The target is a DUF2624 domain-containing protein from Bacillaceae.

Target sequence: MIKQMIITRLYQSTPQEIVEHGRNYGISVTDQEADKILTFIRTQKIDPFSEKDRQRTFQYISSSIDENVARKAEQLLYSLAKQFGMEHLL

Starting binder: NNPKDLLAFLAFFSPGIGPFFLKAIVAVASGEGVSGFSEEEKREAYEEFLEFLEDVVEIKKKEYENDEDEEFDPEEFRKEAIEEYKEEFLNQ

Predicted starting complex, target first:
Amino acid sequence: MIKQMIITRLYQSTPQEIVEHGRNYGISVTDQEADKILTFIRTQKIDPFSEKDRQRTFQYISSSIDENVARKAEQLLYSLAKQFGMEHLL
Amino acid sequence: NNPKDLLAFLAFFSPGIGPFFLKAIVAVASGEGVSGFSEEEKREAYEEFLEFLEDVVEIKKKEYENDEDEEFDPEEFRKEAIEEYKEEFLNQ
């Protein structure tokens, strides 16, 4: 139920929400880039809880949007893991 | 399932999920649960979950607004979501 709620909220997101949310985590994407990513997520029926689907999404971003965004996502991962006390997951 | 990828993905693409709720989601998905959280962290994660729940309730209300064949009961939905949160997040 809660996983489905997360998917529901993700699919109803606007590009502007993604841009603002990414900014809160120090990652800049344009409205056009966010729109492309959301379109990919919806059309490919990406499940955020599937490792395969997450990898497909990051590969799409790197190859079709901006490889700098993918690299910043990796930097964010390390920063958040440290902030959350979850470095052992790295 | 690789929980580090989940952390990055949800941090990027999940508006409406605050940092404490995000931490709880990843902790549960990793199999560790929230037993290591302080009482403040558990409280903040729950409050953020409640805010997120209201976002989903509003989406569900709109989805069913013109659906003559299906009904949506917001109070029942909230009750079920809260009980599931307590079972999956607070009892692990």

All structures and binding effects here are predictions from computer-built interfaces, not measurements.

Relative to the parent (the best design so far, here the starting binder), I17S+F77A probably binds worse. The binder's Ile17, in the loop after helix 1, rests against target Ile6, while Phe77 in helix 4 covers target Met1 and Met5. Serine keeps no steady contact, and alanine hardly reaches the methionines. A few new contacts elsewhere do not make up the difference. The likely cost is lost hydrophobic cover on the target's N-terminal end, though the two edits can't be separated.

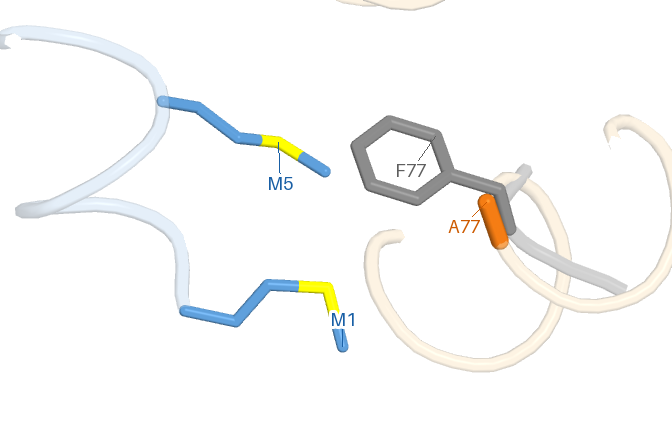
F77A beside target Met1 and Met5, with the old side chain in gray, the new one in orange and target residues in blue. These views use one predicted model apiece and draw its polar contacts as dashes; the text follows the consensus of the predictions, so the two can differ.

Predicted binding after D5N is about the same. Asp5 in binder helix 1 lies against target Arg54, but also close to the like charge of target Glu51. Asparagine keeps the arginine contact and removes the charge. That may give up an attraction along with a repulsion, and the parent stays.

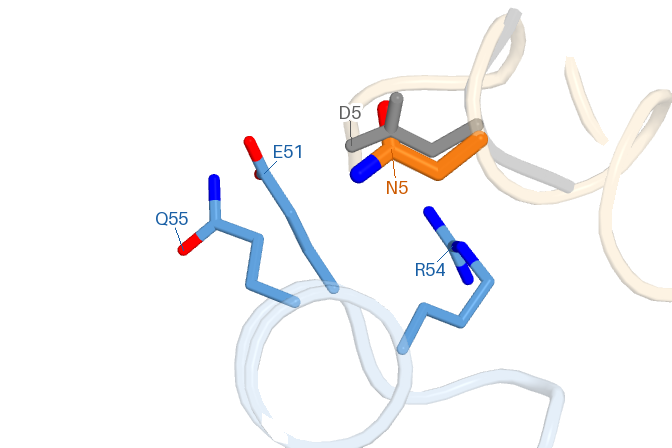
D5N with target Glu51, Arg54 and Gln55.

Carrying A8I, the modelled complex appears about as stable as the parent. Ala8 in binder helix 1 touches only target Leu77, whereas isoleucine also reaches Phe58 and Ala73. Its neighbours shift: binder Leu7 loses target Ala81 and Phe84, and binder Phe12 trades target Val69 for Leu76. The extra bulk seems to redistribute packing more than improve it, and the edit is not kept.

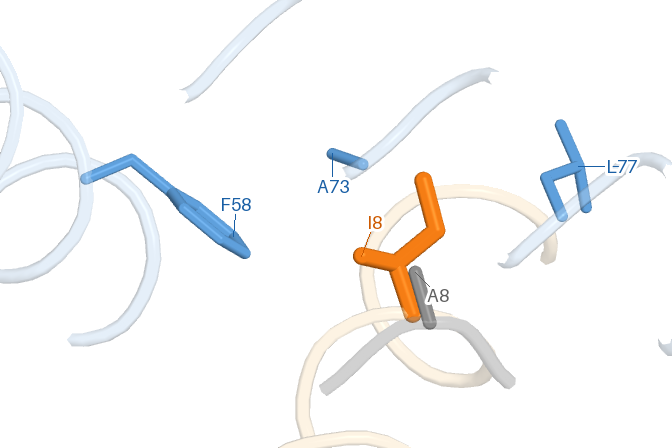
A8I with target Phe58, Ala73 and Leu77.

For E39K, predicted binding is essentially unchanged from the parent. This reverses a charge in binder helix 3, but neither glutamate nor lysine makes a lasting contact with the target, so there is little for the charge to act on.

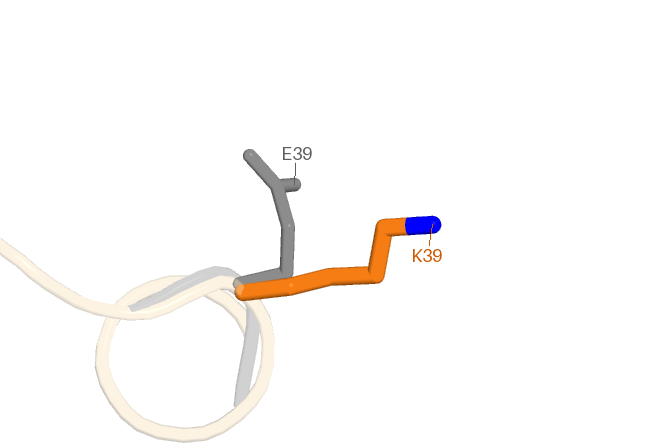
E39K, with no target residue near enough to draw.

Relative to the parent, F89L probably binds about the same. Phe89, late in binder helix 4, leans on target Ile2, and the smaller leucine loses that contact. Binder Phe49, Glu84 and Tyr85 also surround Ile2, which may make this ring dispensable. New contacts elsewhere, including a backbone hydrogen bond from binder Asn1 to target Glu51, could also compensate.

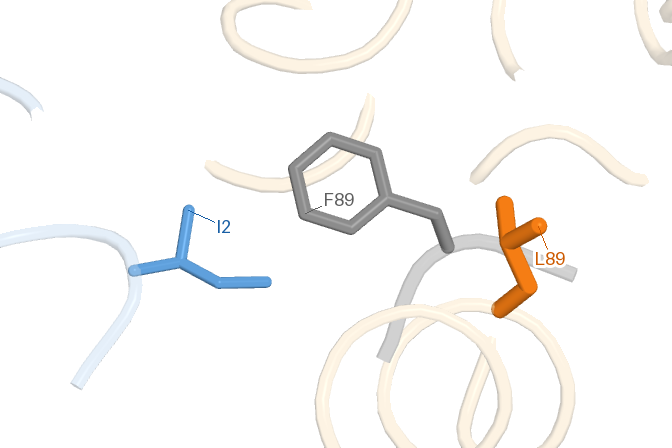
F89L beside target Ile2.

Binding after A11G is computed to be about the same. Ala11 in binder helix 1 makes a backbone hydrogen bond to target His21 and touches target Tyr25. Glycine loses the tyrosine contact but keeps the hydrogen bond, which needs no side chain. The methyl group apparently contributes little.

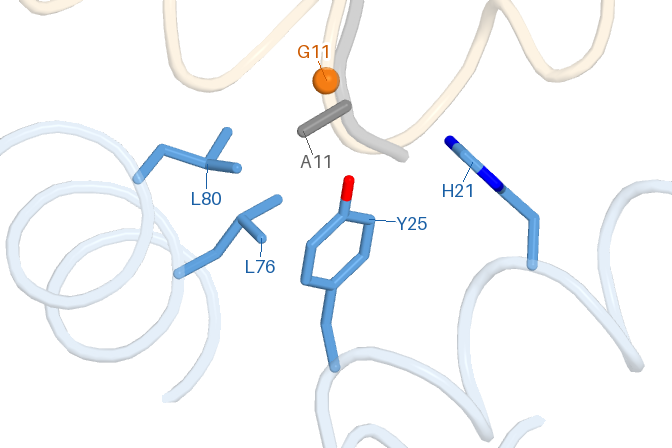
A11G with target His21, Tyr25, Leu76 and Leu80.

With F9E+I59T, the modelled complex appears far less stable than the parent. Phe9 in binder helix 1 sits among target Ile46, Pro48, Arg54, Thr57 and Phe58, of which glutamate retains only Arg54 and Phe58. In helix 3, Ile59 spans target Thr8, Arg9 and Gln12, while threonine reaches only Gln12. Binder Asn2 also loses its hold on target Glu51 and Arg54. Putting a carboxylate into a largely nonpolar pocket is a plausible cause, since it must shed water to get there, but this variant alone can't divide the blame.

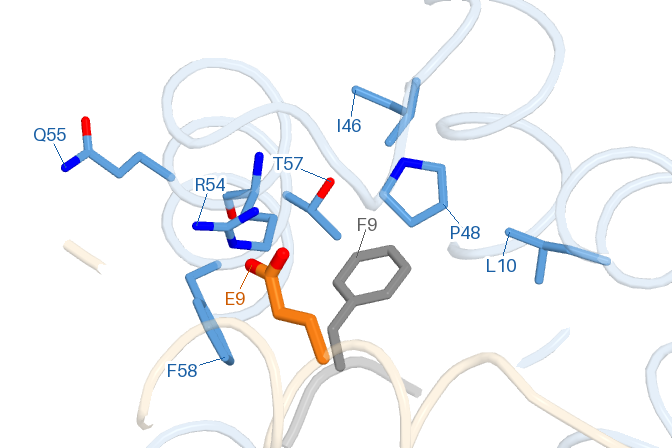
F9E among target residues including Ile46, Pro48, Arg54, Thr57 and Phe58.

For L7I+F52Y, predicted binding deteriorates. Leu7 in binder helix 1 meets target Leu77, Leu80, Ala81 and Phe84, and isoleucine loses Phe84. In helix 3, Tyr52 keeps the phenylalanine's partners, target Met5, Ile6 and Arg9, but binder Ile17 and Phe77 come away from Ile6 and Met5 respectively. Beta branching may fit poorly at position 7, or the added hydroxyl may disturb the hydrophobic cluster around position 52. Neither edit is isolated, and both are dropped.

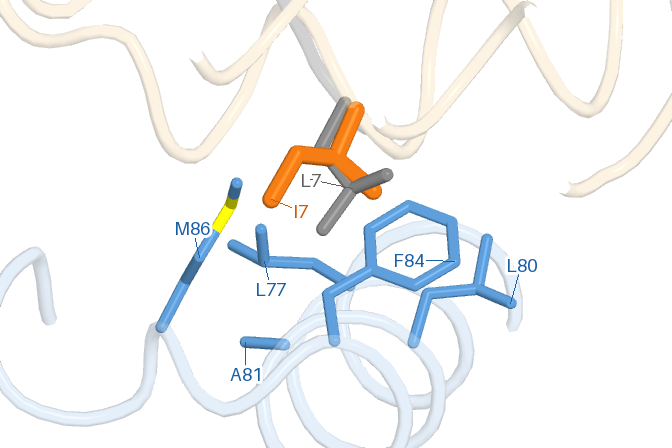
L7I with target Leu77, Leu80, Ala81, Phe84 and Met86.

Compared with the parent, N2P probably binds about the same. Asn2, at the start of binder helix 1, touches target Glu51 and makes a backbone hydrogen bond to target Arg54. Proline gives up both and only grazes target Leu89. Proline is often comfortable in the first turn of a helix, which may offset the loss.

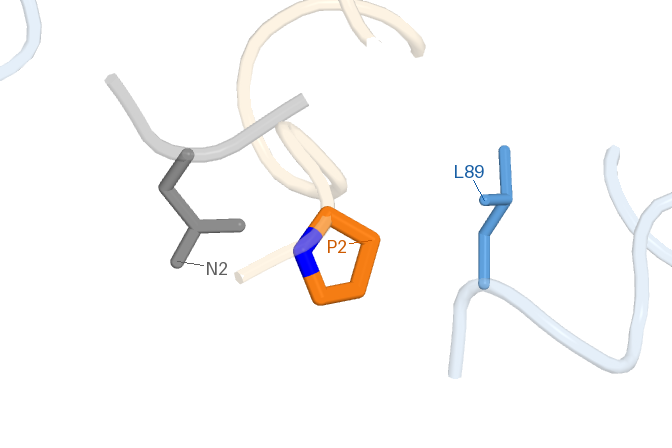
N2P near target Leu89, with the old binder laid onto the new pose.

Expected binding after F13V+K23R is about the same. Phe13, at the end of binder helix 1, contacts target Ile37, Phe58 and Ile61, and valine finds target Leu10 and Ile41 instead. In helix 2, arginine stays against target Phe84 but lacks the hydrogen bond Lys23 makes to its backbone. Binder Phe12 picks up target Ile61, so the hydrophobic side chains may simply repack around the smaller residue.

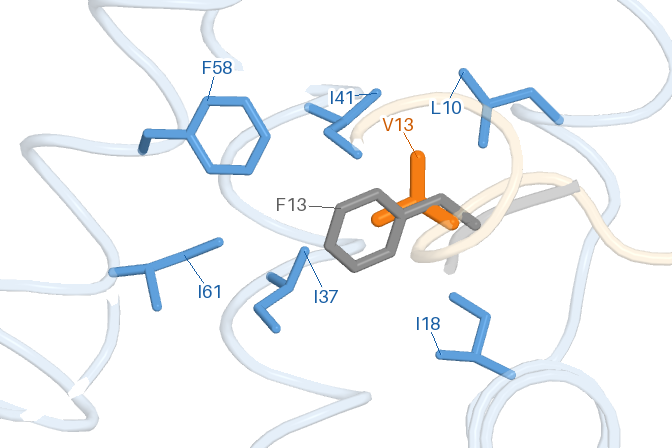
F13V among target Leu10, Ile18, Ile37, Ile41, Phe58 and Ile61.

Carrying D5H+I25L, the predicted complex looks about as stable as the parent. Histidine at binder position 5 stays against target Arg54 and ends the like-charge pairing with target Glu51, much as asparagine does. In helix 2, Leu25 keeps the isoleucine's contact with target Ile6 but loses Phe49. Either both edits matter little or their effects cancel.

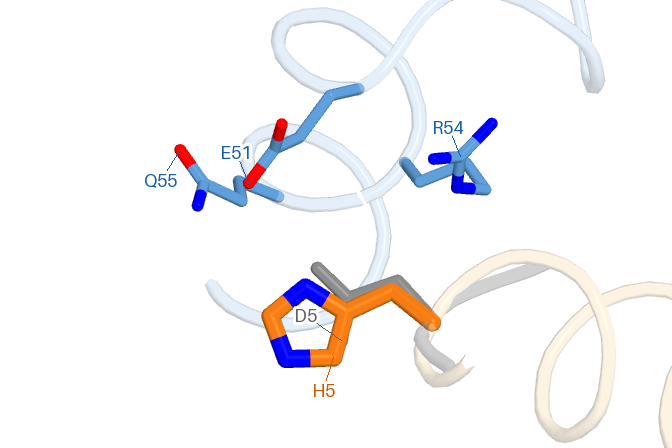
D5H with target Glu51, Arg54 and Gln55.

For P3V+I59T, computed binding stays about level with the parent, which is still the starting binder. Valine in binder helix 1 touches target Leu89 just as Pro3 does. Thr59 again loses target Thr8 and Arg9 while keeping Gln12. Since that loss is tolerated here, F9E becomes the likelier cause of the large drop with F9E+I59T.

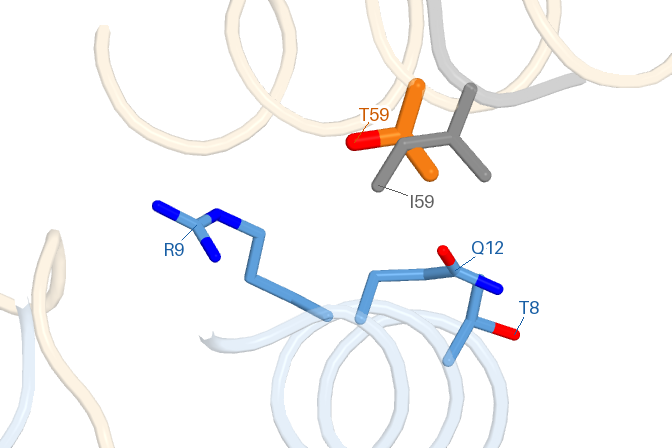
I59T with target Thr8, Arg9 and Gln12.

Relative to the parent, N2P+D5S probably binds better, and this variant becomes the new parent. Binder Pro2 has no steady target contact in this model. Ser5 only brushes target Arg54 and Leu77, and the acid beside target Glu51 is gone. N2P alone is neutral, which points to serine or to the combination. Charge relief can't be the whole explanation, because the asparagine and histidine variants remove the same charge without a gain. A small side chain may suit this helix start, but the contacts don't settle it.

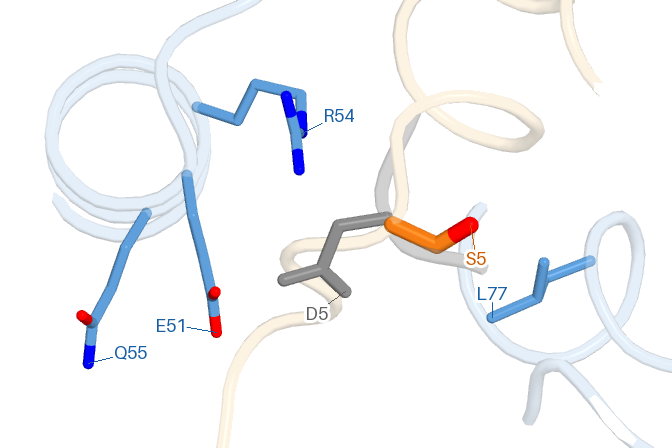
D5S with target Glu51, Arg54, Gln55 and Leu77.

Predicted binding after A8I+F12M is stronger, and both edits are carried forward. The positions lie one turn apart on binder helix 1. Ile8 again adds target Phe58 and Ala73 to its Leu77 contact. Met12 keeps the phenylalanine's contacts with target Ile27 and Phe58, leaves Val69 and Ala73, and reaches Leu76. Binder Ser5 also gains a hydrogen bond to target Arg54. A8I alone is neutral on the earlier parent, so flexible methionine may make room for isoleucine near Ala73. Without a variant of F12M alone, that cooperation remains an inference.

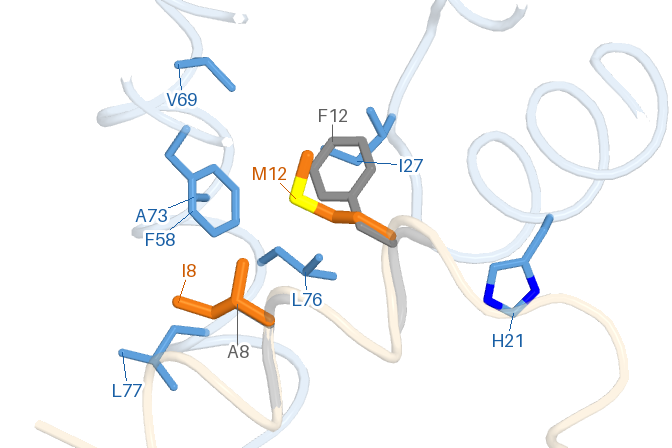
A8I+F12M among target residues including Ile27, Phe58, Val69, Ala73, Leu76 and Leu77.

With K4L, the modelled complex appears about as stable as the parent. Lys4 in binder helix 1 already lies against target Leu77 and Leu89, presumably through the hydrocarbon part of its side chain. Leucine keeps both and adds target Leu90, while binder Pro19 loses target Phe84. Lysine seems to do this packing job adequately, and it stays.

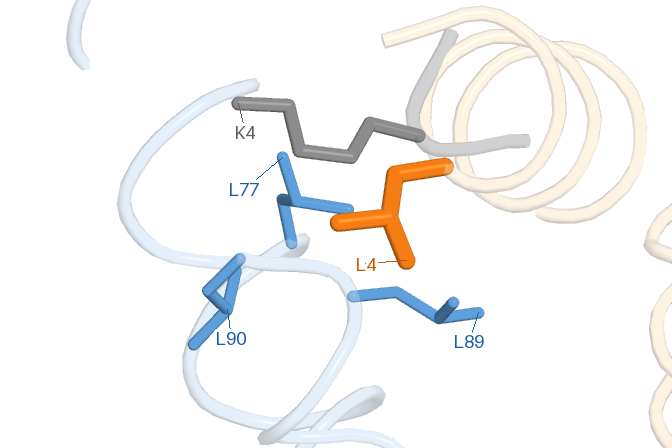
K4L with target Leu77, Leu89 and Leu90.

For N1S, predicted binding improves, making this variant the parent. Asn1, at the binder's N-terminal tip, has a backbone hydrogen bond to target Glu51, whereas serine makes only glancing contact with that residue. The contacts don't explain the gain. Serine is a good helix cap ahead of proline, but asparagine also caps well, so that is only a guess.

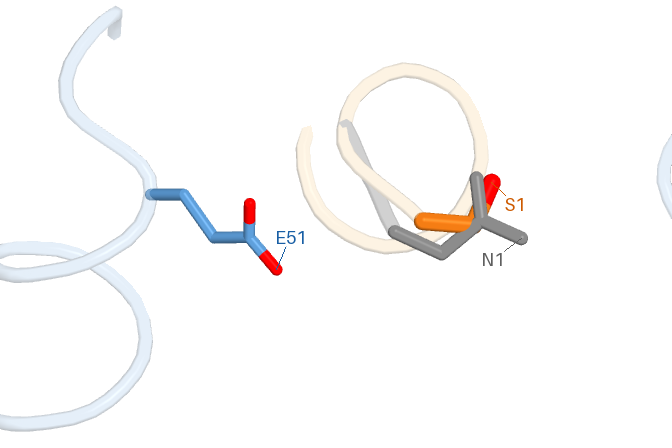
N1S beside target Glu51.

Against this parent, K4L+E63Q probably binds about the same. Binder Leu4 adds target Ala81 and Leu90 to the lysine's contacts. In helix 3, Glu63 skims target Thr8 and Gln12, and glutamine skims only Gln12. Elsewhere, binder Ser1 gains a hydrogen bond to the backbone of target Leu89, while binder Lys23 loses its bond to the backbone of target Phe84. Extra hydrophobic contact at position 4 again brings no evident benefit, and neither edit is kept.

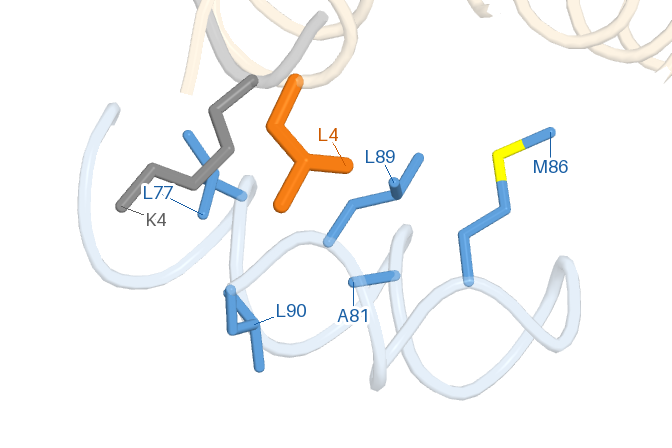
K4L with target Leu77, Ala81, Met86, Leu89 and Leu90.

Binding after L6Y+I17E is predicted to be far weaker. Leu6 in binder helix 1 touches target Phe49, and tyrosine keeps that contact and adds Arg54. In the loop, glutamate loses the packing of Ile17 against target Ile6 and scarcely reaches either Ile6 or Arg9. Both variants that make position 17 polar fare worse, which suggests it needs a hydrophobic side chain. Each carries a second edit, however, and the bulkier tyrosine may share the blame here.

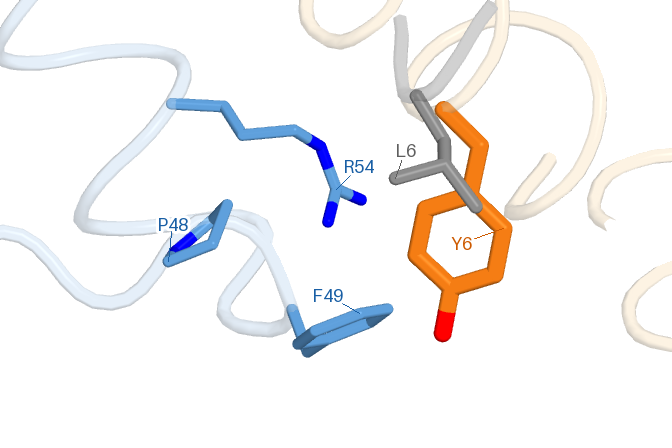
L6Y with target Pro48, Phe49 and Arg54.

The best design overall carries N1S+N2P+D5S+A8I+F12M. It is predicted to bind far better than the starting binder, and its interface is modelled with confidence.

Final binder: SPPKSLLIFLAMFSPGIGPFFLKAIVAVASGEGVSGFSEEEKREAYEEFLEFLEDVVEIKKKEYENDEDEEFDPEEFRKEAIEEYKEEFLNQ

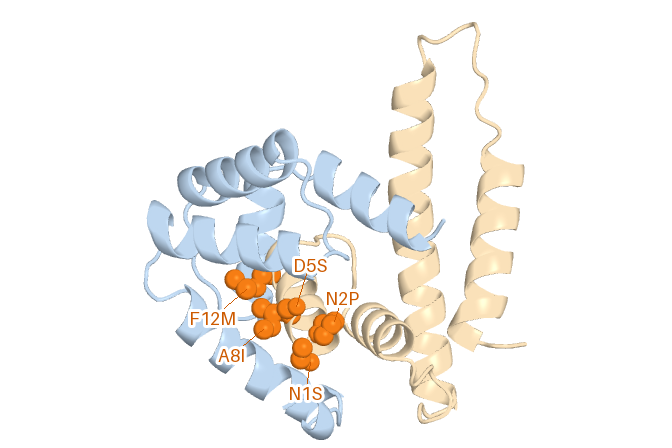
The whole final complex, with the target in pale blue, the binder in pale orange and the side chains that differ from the start as orange spheres.

For this target, the predictions favor a binder with a hydrophobic face on helix 1. That means aromatic Phe9 between target Ile46, Pro48 and Phe58, Leu7 against target Leu80 and Phe84, and Ile8 paired with Met12 around target Phe58, Ala73 and Leu76. At the start of that helix, they favor the small, uncharged set of Ser1, Pro2 and Ser5.

A second hydrophobic patch, including binder Ile17, Phe52 and Phe77, covers target Met1, Met5 and Ile6 and appears to need sizeable nonpolar side chains. Several polar contacts persist from start to finish, although no edit directly tests their worth: the backbone at binder positions 11 and 14 bonds to target His21, binder Asp55 pairs with target Arg9, and binder Glu84 bonds to the backbone of target Met1 and Ile2.

The models tolerate the substitutions tried at binder positions 3, 4, 11, 13, 23, 25, 39, 63 and 89 without rewarding them, so adding contacts is not enough by itself. They disfavor variants with a charge at position 9, a polar residue at 17, a truncated side chain at 77, or L7I+F52Y. All of these warnings come from paired edits, but together they argue for keeping both hydrophobic patches well filled and nonpolar.